Mutating an antibody Fv against a phage tail protein

The binder covers a largely acidic surface on a phage tail protein from Aeromonadaceae, where helices and loops present aspartates and glutamates among a few nonpolar side chains. All structures and binding effects here are a model's computed estimates, and none has been measured.

Target sequence: MKEATIICDALLEKLASVTSLSDEEQICDSDPQIDQHTPLPLAHFRELSEGKPERRGREWKRTRNIQVDLYQPASAGRAGRDQLLSEVLAALVPSTAGIPLPGTSLLTIAVGNINLEPEEVGSDTLLTSIQFSLTYTASL

Starting Fv: VH: QITLKESGPTLVKPTQTLTLTCTVSGFSRTDYDVNWIRQPPGKALEWLGVIWDDGDAYYNAAFMSRLTITKDNSKNQVVLTMNNMDPVDTATYYCARVSSLGSRKFMKYWGQGTLVTVSS VL: DIQMTQSPSSLSASVGDRVTITCKASQDVDYELAWYQQKPGKAPKLLIYDAALAVTGVPDRFSGSGYGTDFTFTISSLQPEDIATYFCQQADSYPRTFGQGTKLEIK

Structure prediction before any mutation:
């Protein structure tokens, strides 16, 4: 689905606008294989599923479910975790009504579950997971 | 940050072989390609070829009879060799890499370029 | 090989003008098109990829549009620092091919 590919690429660029994620190596769209040399913070962009298409006149309304996993040093603490989460939400979710990503067919981006899972005991890495639903149109 | 730099001779005589080296620096999570592109003075960019991390290379058919691209991962270097140089091959030569995100088809990272002049 | 034809080959405009450059592919390239800026003596800089997506840090005045064979690059309000040559490039197939460039000057 080319419309969804363009939308996902645009969201990756929006993630790169977050100051602490501005290095291309801090964003990945494939398995990050986190280790001690991995630059942190890191954002892992994941495409999870697509819902059933809904016909809307001559177009189809489609929904793609994605997830952004944020990895940070444990030393960032609660404050650092909440700061990065806020910055990512601000970058990806527009504060005003209208077209979320100009040049794409994205209609809305909705925030789903946010999981603030603790790491394992002894881990030096924090993980925050944010689910999003991307509603967009495709022509026949 | 990924950086690329071309090095090699700036003057080559007709029929000689050009050898240029692209040195890649910086951290990378993923394997990367290296593309060679040239630009004759005042003319369009010409894509010469690409080499991937596994050492596979693919060449523009217009140059493939005299072009070889090889890789030395131990030195983070890619080498372009072009045989039988002619004055029409005078150009600025760039090495470039695509983004590691998205489509991976457009050159995001470029070296500064090196002008190679072919004349007697 | 897919031929990329740009129009115009050169352009002179005043600060604040809207500038439009077009690129036509000899074959359908879907959205697989980029726009580069090249200042004298410098390497090209990627501005727009996938026809319409701006690279992070590219000013909002730069935009692209199009699909298939006909593509447009626009500078909404020309600035003095925008003096450069602009190129399109297709990535639908090998070899990658570039437009011949549009040299943009300020009056």
């Amino acid at each position: 689905m080319k419309e969804a590919t363009i939308i996902c690429d645009a969201l990756l660029e929006k993630l790169a606008s977050v100051t602490s994620l501005s290095d291309e190596e801090q964003i990945c769209d494939s398995d990050p294989q986190i280790d001690q040399h991995t630059p942190l913070p890191l954002a892992h962009f994941r495409e999870l599923s697509e819902g059933k298409p809904e016909r809307r006149g001559r177009e189809w309304k489609r929904t793609r479910n994605i997830q952004v996993d944020l990895y940070q040093p444990a030393s960032a603490g609660r404050a650092g975790r909440d700061q990065l989460l806020s910055e990512v939400l601000a970058a990806l979710v527009p504060s005003t009504a209208g077209i979320p990503l100009p040049g794409t067919s994205l209609l809305t981006i909705a925030v789903g579950n946010i999981n603030l899972e603790p790491e394992e005991v002894g881990s030096d890495t924090l993980l925050t997971s944010i689910q999003f639903s991307l509603t967009y149109t495709a022509s026949l | 940050q990924i950086t690329l730099k071309e090095s090699g001779p700036t003057l080559v005589k007709p029929t000689q072989t050009l050898t240029l080296t692209c040195t890649v620096s910086g951290f990378s999570r993923t394997d990367y390609d290296v593309n060679w592109i040239r630009q004759p003075p005042g003319k369009a960019l010409e894509w010469l070829g690409v080499i991937w991390d596994d050492g596979d290379a693919y060449y523009n058919a217009a140059f493939m009879s005299r072009l070889t691209i090889t890789k030395d991962n131990s030195k983070n270097q890619v080498v372009l060799t072009m045989n039988n140089m002619d004055p029409v091959d005078t150009a600025t030569y760039y090495c470039a890499r695509v983004s590691s995100l998205g489509s991976r088809k457009f050159m995001k990272y470029w070296g500064q370029g090196t002008l190679v002049t072919v004349s007697s | 090989d897919i031929q990329m034809t740009q129009s115009p080959s050169s352009l002179s405009a005043s600060v604040g003008d809207r500038v439009t450059i077009t690129c036509k592919a000899s074959q359908d390239v879907d959205y697989e098109l980029a726009w580069y800026q090249q200042k004298p003596g410098k390497a090209p800089k990627l501005l727009i990829y996938d026809a319409a997506l701006a690279v992070t840090g590219v000013p909002d005045r730069f935009s692209g549009s199009g699909y298939g064979t006909d593509f447009t690059f626009t500078i909404s309000s020309l600035q003095p620092e925008d003096i450069a040559t602009y190129f399109c490039q297709q990535a639908d197939s090998y070899p990658r091919t570039f437009g011949q460039g549009t040299k943009l000057e300020i009056k």

Numbering runs sequentially along each chain, without an antibody numbering scheme. Binder residues are marked heavy or light, and unmarked residues belong to the target. At the start, the heavy chain lies over E24, E25 and the loop around D29, while the light chain follows the helix from K2 to S17. Each trial mutates the best design so far, called the parent.

1. Heavy R29K and heavy S99T come first. The CDR-H1 arginine rests against E25 and P32, with a backbone hydrogen bond to E25, and the CDR-H3 serine hydrogen-bonds to E24. In predicted binding, the advantage goes to the parent. The variant cannot be placed reliably on the target, so contacts do not reveal which of these conservative changes is responsible.

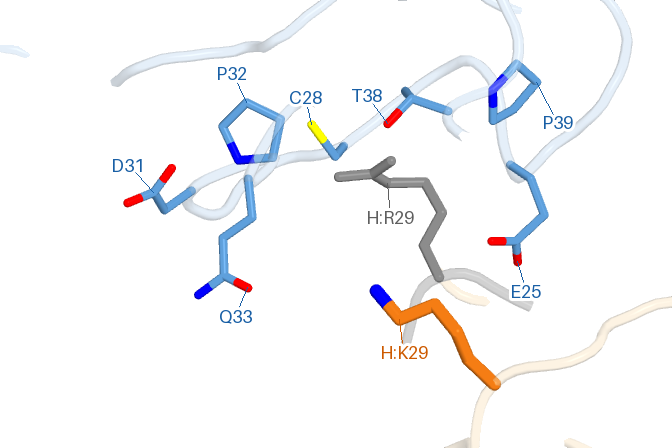
Heavy R29K is overlaid on the parent's pose near E25 and P32, with the old side chain gray, the new one orange and target residues blue. Here and below, any dashes link polar atoms that lie close in one sampled model; only those that persist from model to model count as bonds in the text.

2. Heavy L101M and heavy G102N accompany light T56S. The leucine lies against E24, I27 and C28, the glycine backbone hydrogen-bonds to D29, and the threonine hydrogen-bonds to E13 while touching A16 and S17. This mutant is classed as affinity-reducing in the prediction. Its pose is uncertain. Adding a side chain to the glycine may distort CDR-H3, but no mutation is isolated.

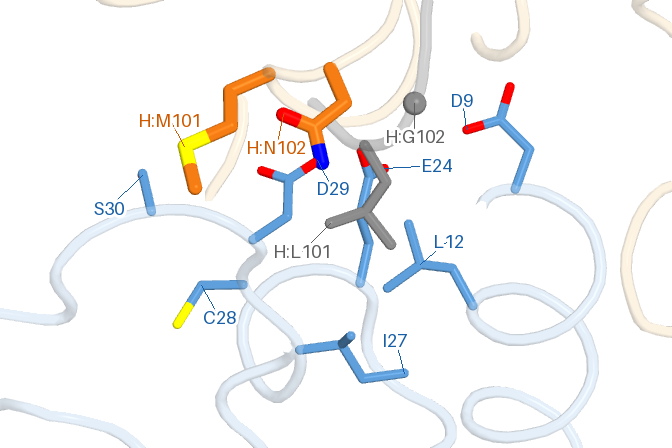
Heavy L101M and heavy G102N are overlaid on the parent's pose near I27, C28 and D29.

3. Light A54R replaces a CDR-L2 alanine that only grazes E13. Introduce it and what you get is a predicted decline in binding. No dependable pose emerges. Arginine might seem suited to an acidic neighbor, but the loop may be unable to accommodate its bulk.

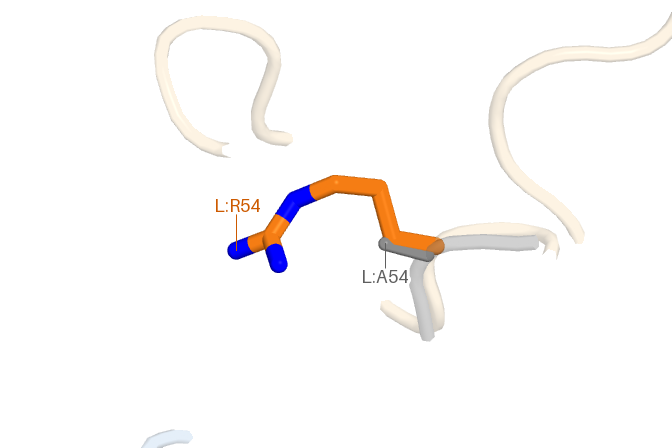
Light A54R is shown with no target residue close enough to draw.

4. Heavy R29K is paired with light Y49A. The arginine contacts E25 and P32, while the framework tyrosine leans on E13 and hydrogen-bonds to it and to the D9 backbone. Following these mutations, the Fv is expected to bind less tightly. Its placement is unresolved. Removing the ring plausibly leaves a gap beside E13, though the lysine may also contribute.

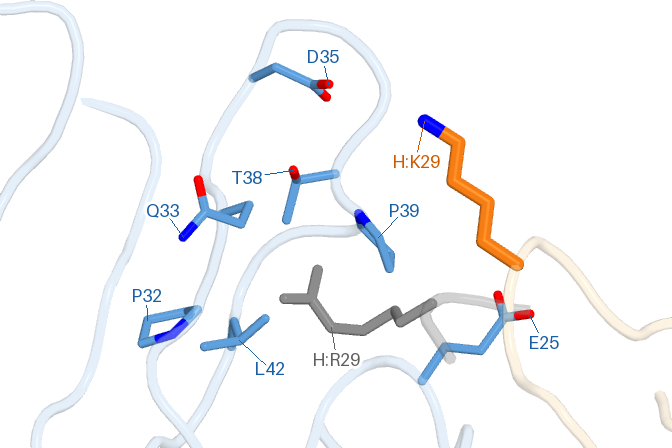
Heavy R29K is shown with E25, P32 and P39.

5. Heavy R29L, heavy S103E and light Y31M change the arginine over E25 and P32, a serine brushing D9, and a CDR-L1 tyrosine lying on K2 and I6. Should they be made, recognition of the target is predicted to deteriorate. The new contacts cannot be trusted. Repulsion between the added glutamate and D9 is one possible cause, and lost packing is another.

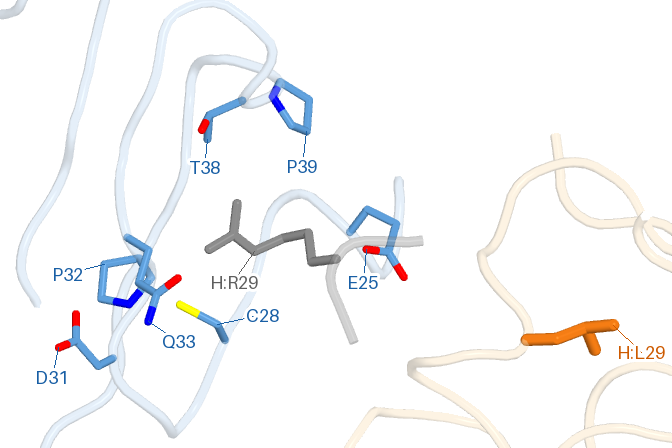
Heavy R29L is overlaid on the parent's pose near E25, P32 and Q33.

6. Heavy S99Y, light Y31G and light L53S replace the serine bonded to E24, the tyrosine on K2 and I6, and a leucine seated against I6, D9 and A10. After these mutations, the modelled Fv holds the target more loosely than the parent does. There is no clear pose. The new ring may crowd E24, while the smaller light residues would cover less of the helix.

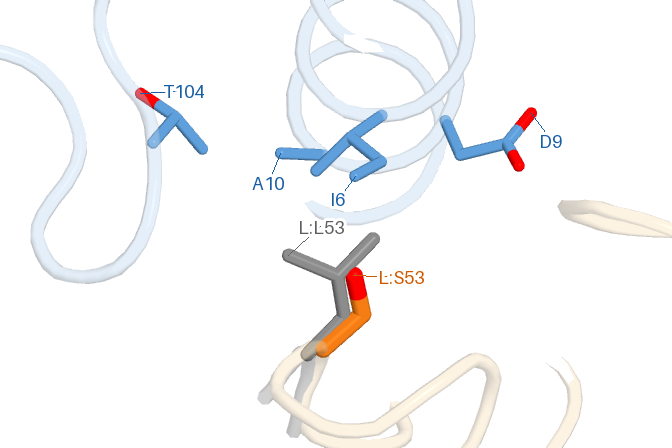
Light L53S is overlaid on the parent's pose beside I6, D9 and A10.

7. Heavy R29L alone changes the arginine that contacts E25 and P32. Set against this variant, the parent has the advantage in computed binding. No reliable pose results, but here the loss belongs to one mutation. Arginine's reach and charged head probably suit these acidic surroundings. Lysine, which keeps the charge, appears only in losing combinations, so charge alone is not shown to suffice.

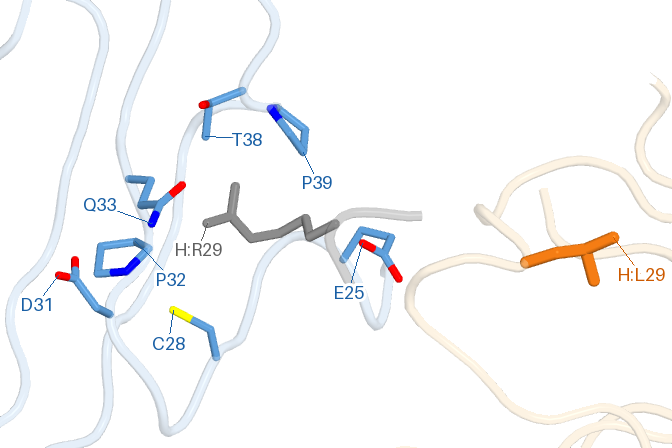
Heavy R29L is overlaid on the parent's pose near E25, D31 and P32.

8. Light A52V and light T56N both lie in CDR-L2. The alanine grazes G103, and the threonine hydrogen-bonds to E13 and rests on A16 and S17. The prediction classes this mutant as strongly affinity-enhancing, and it becomes the parent. The valine just reaches I6 as well as G103. The asparagine keeps a backbone hydrogen bond to E13 and lies against E13 and S17. The loop may fit the helix better, but these modest changes do not explain so large a gain, and neither mutation can be credited alone.

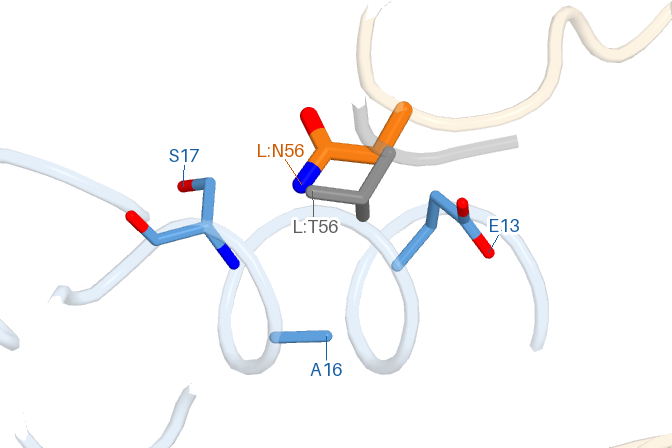
Light T56N is shown with E13, A16 and S17.

9. Heavy S28N and light L53Y alter a serine skimming E25 and the leucine against I6, D9 and A10. Introduce both and you get a steep decline in predicted binding. The variant has no well-defined position on the target. Tyrosine may be too large for the leucine's seat, although the asparagine cannot be excluded as a cause.

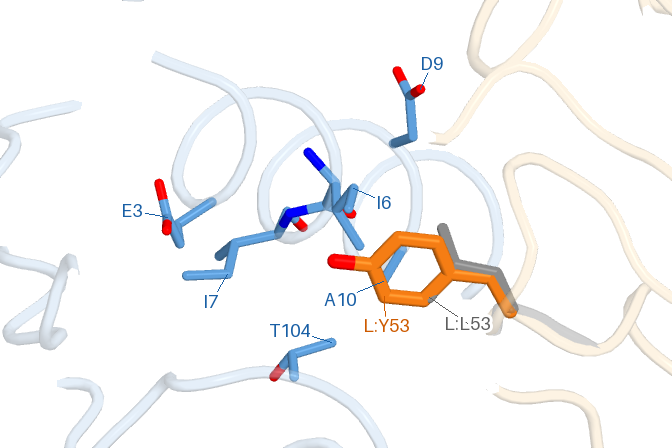
Light L53Y is overlaid on the parent's pose beside I6, D9 and A10.

10. Light Y49F removes the hydroxyl from the tyrosine that leans on E13 and hydrogen-bonds to E13 and the D9 backbone. Following this mutation, the Fv is expected to bind more tightly, so it is carried forward. The ring stays against E13, but those hydrogen bonds disappear, as does the packing of light N56 against E13. Lost contacts do not explain a gain. Perhaps the hydroxyl's bonds never repay the cost of taking it out of water.

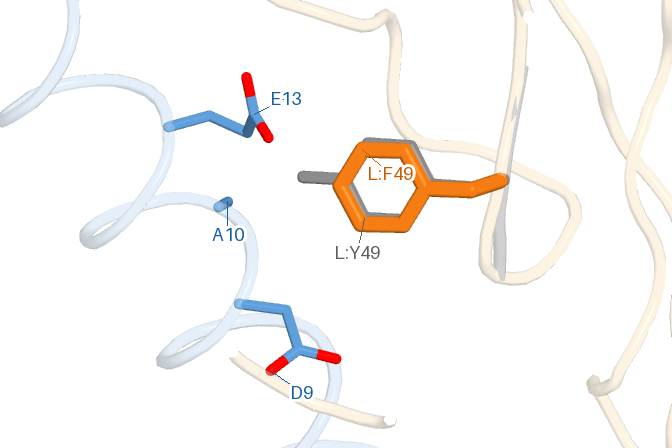
Light Y49F is shown with D9, A10 and E13.

11. Heavy S100T and light V55P change a serine whose backbone hydrogen-bonds to E24 and a valine that grazes E13. Should both be made, recognition is predicted to continue essentially unaltered, and the parent stays. Threonine keeps the backbone bond and proline the glancing contact, suggesting that neither original side chain is essential.

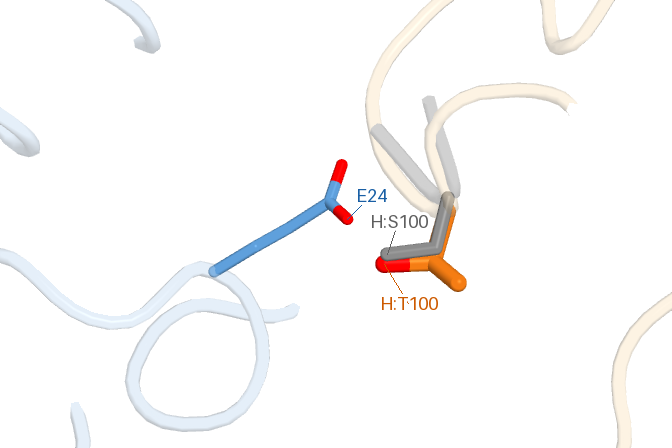
Heavy S100T is shown beside E24.

12. Heavy S100T now stands alone, at the serine that binds E24 through its backbone. After this mutation, the modelled Fv holds on about as tightly as the parent, which is retained. Threonine preserves that bond and adds a side-chain hydrogen bond to E24. The extra bond may simply replace one with water, for little net benefit.

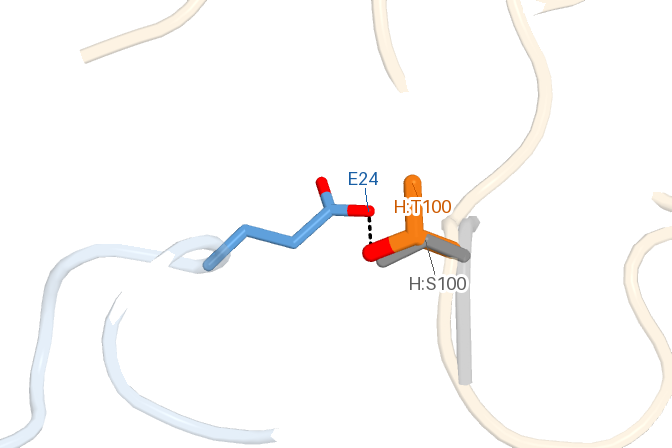
The heavy S100T side chains are shown with E24.

13. Heavy L101E and light N56I replace the leucine against E24, I27 and C28 and the asparagine that hydrogen-bonds to E13 and the A16 backbone while touching A16 and S17. In predicted binding, the advantage goes to the parent by a wide margin. No trustworthy pose remains. Glutamate probably sacrifices nonpolar packing and repels E24, while isoleucine lacks a polar side chain. Their effects cannot be separated.

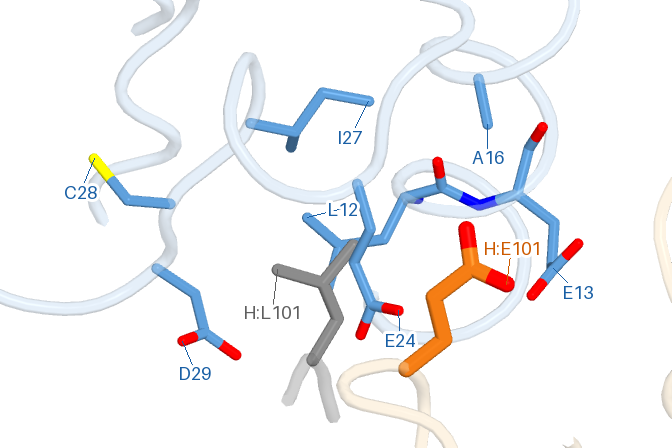
Heavy L101E is overlaid on the parent's pose near E24, I27 and C28.

14. Heavy S28T and light L53I change the serine skimming E25 and the leucine on I6, D9 and A10. The prediction classes this mutant as affinity-neutral, so neither mutation is kept. Threonine gains a hydrogen bond to E25, and isoleucine retains the leucine's partners and adds E13. Taken with trials 6 and 9, this suggests that a medium aliphatic side chain suits light position 53.

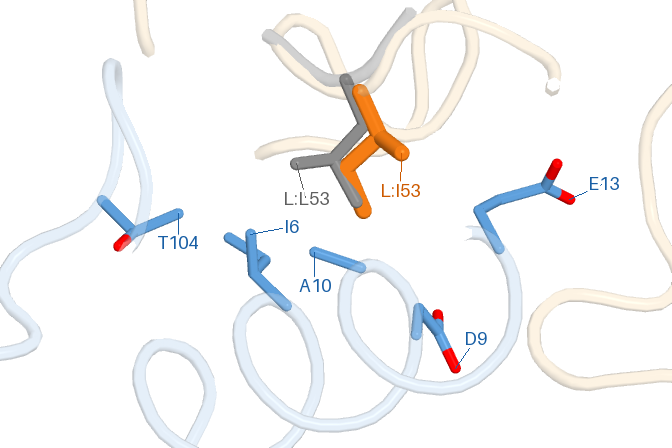
Light L53I is shown with I6, D9, A10 and E13.

15. Light V55P by itself replaces the valine at the edge of E13. Introduce it and you get no appreciable shift in computed binding, leaving the parent in place. Proline touches E13 just as lightly, and CDR-L2 apparently tolerates its restricted backbone.

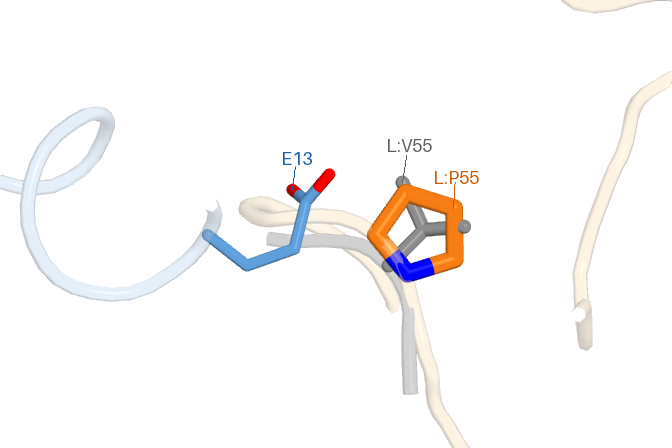
Light V55P is shown beside E13.

16. Heavy D33S, heavy D56N and light A91V lie in CDR-H1, CDR-H2 and CDR-L3, and none of the old residues touches the target consistently. Following these mutations, the Fv is expected to bind more tightly, and all three are kept. The new residues also lack steady contacts, but heavy I2 now rests against E24. Removing two negative charges may ease repulsion from the acidic surface, or the loops may settle differently. No single mutation can take the credit.

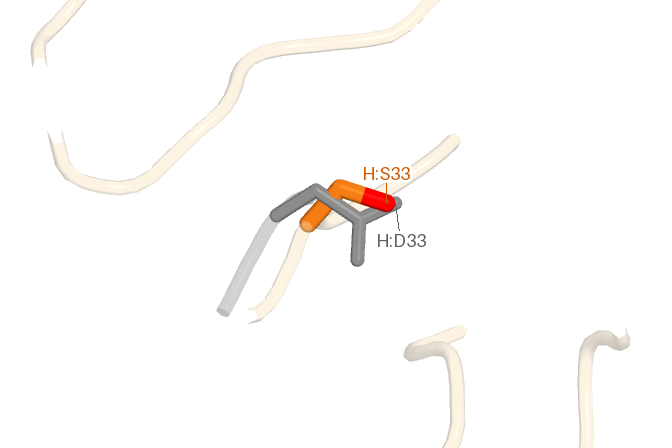
Heavy D33S is shown with no target residue near enough to draw.

The best design comes from trial 16 and is predicted to bind far better than the start. It carries heavy D33S and heavy D56N, with light Y49F, light A52V, light T56N and light A91V.

Final Fv: VH: QITLKESGPTLVKPTQTLTLTCTVSGFSRTDYSVNWIRQPPGKALEWLGVIWDDGNAYYNAAFMSRLTITKDNSKNQVVLTMNNMDPVDTATYYCARVSSLGSRKFMKYWGQGTLVTVSS VL: DIQMTQSPSSLSASVGDRVTITCKASQDVDYELAWYQQKPGKAPKLLIFDAVLAVNGVPDRFSGSGYGTDFTFTISSLQPEDIATYFCQQVDSYPRTFGQGTKLEIK

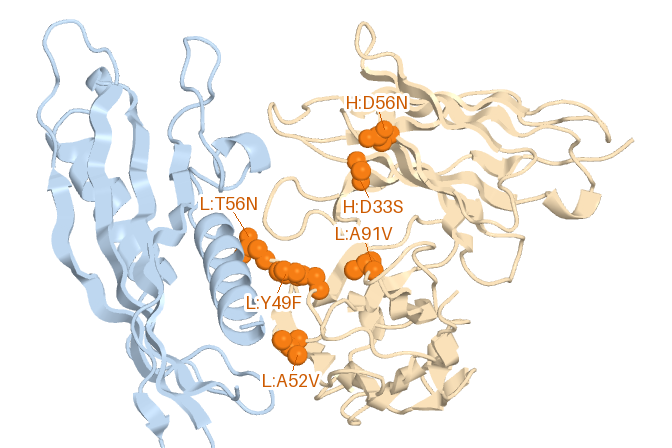
The whole final complex shows the target in pale blue, the binder in pale orange and side chains that differ from the start as orange spheres.

On the heavy side, the predictions favor hydrogen-bond donors and positive charges facing the target's acids. In the final model, heavy S99, heavy S100 and heavy Y109 hydrogen-bond to E24. Salt bridges join heavy R97 to E24, heavy R104 to D29 and heavy K108 to E13. Arginine is preferred over leucine at heavy 29, beside E25 and P32. Heavy L101 supplies nonpolar packing against I27 and C28, and heavy G102 offers its backbone to D29.

On the light side, they favor mostly nonpolar cover for the helix: light Y31 over K2 and I6, phenylalanine over tyrosine at light 49, and leucine or isoleucine at light 53. Light V52, against P102, and light N56, against E13 and S17, are favored as a pair. Threonine at heavy 100 and proline at light 55 are tolerated without benefit.

The predictions disfavor arginine at light 54. With less certainty, because the mutations come in combinations, they also disfavor adding acids near this surface, enlarging heavy S99 or heavy G102, removing the rings at light 31 and light 49, and making light 53 much smaller or larger.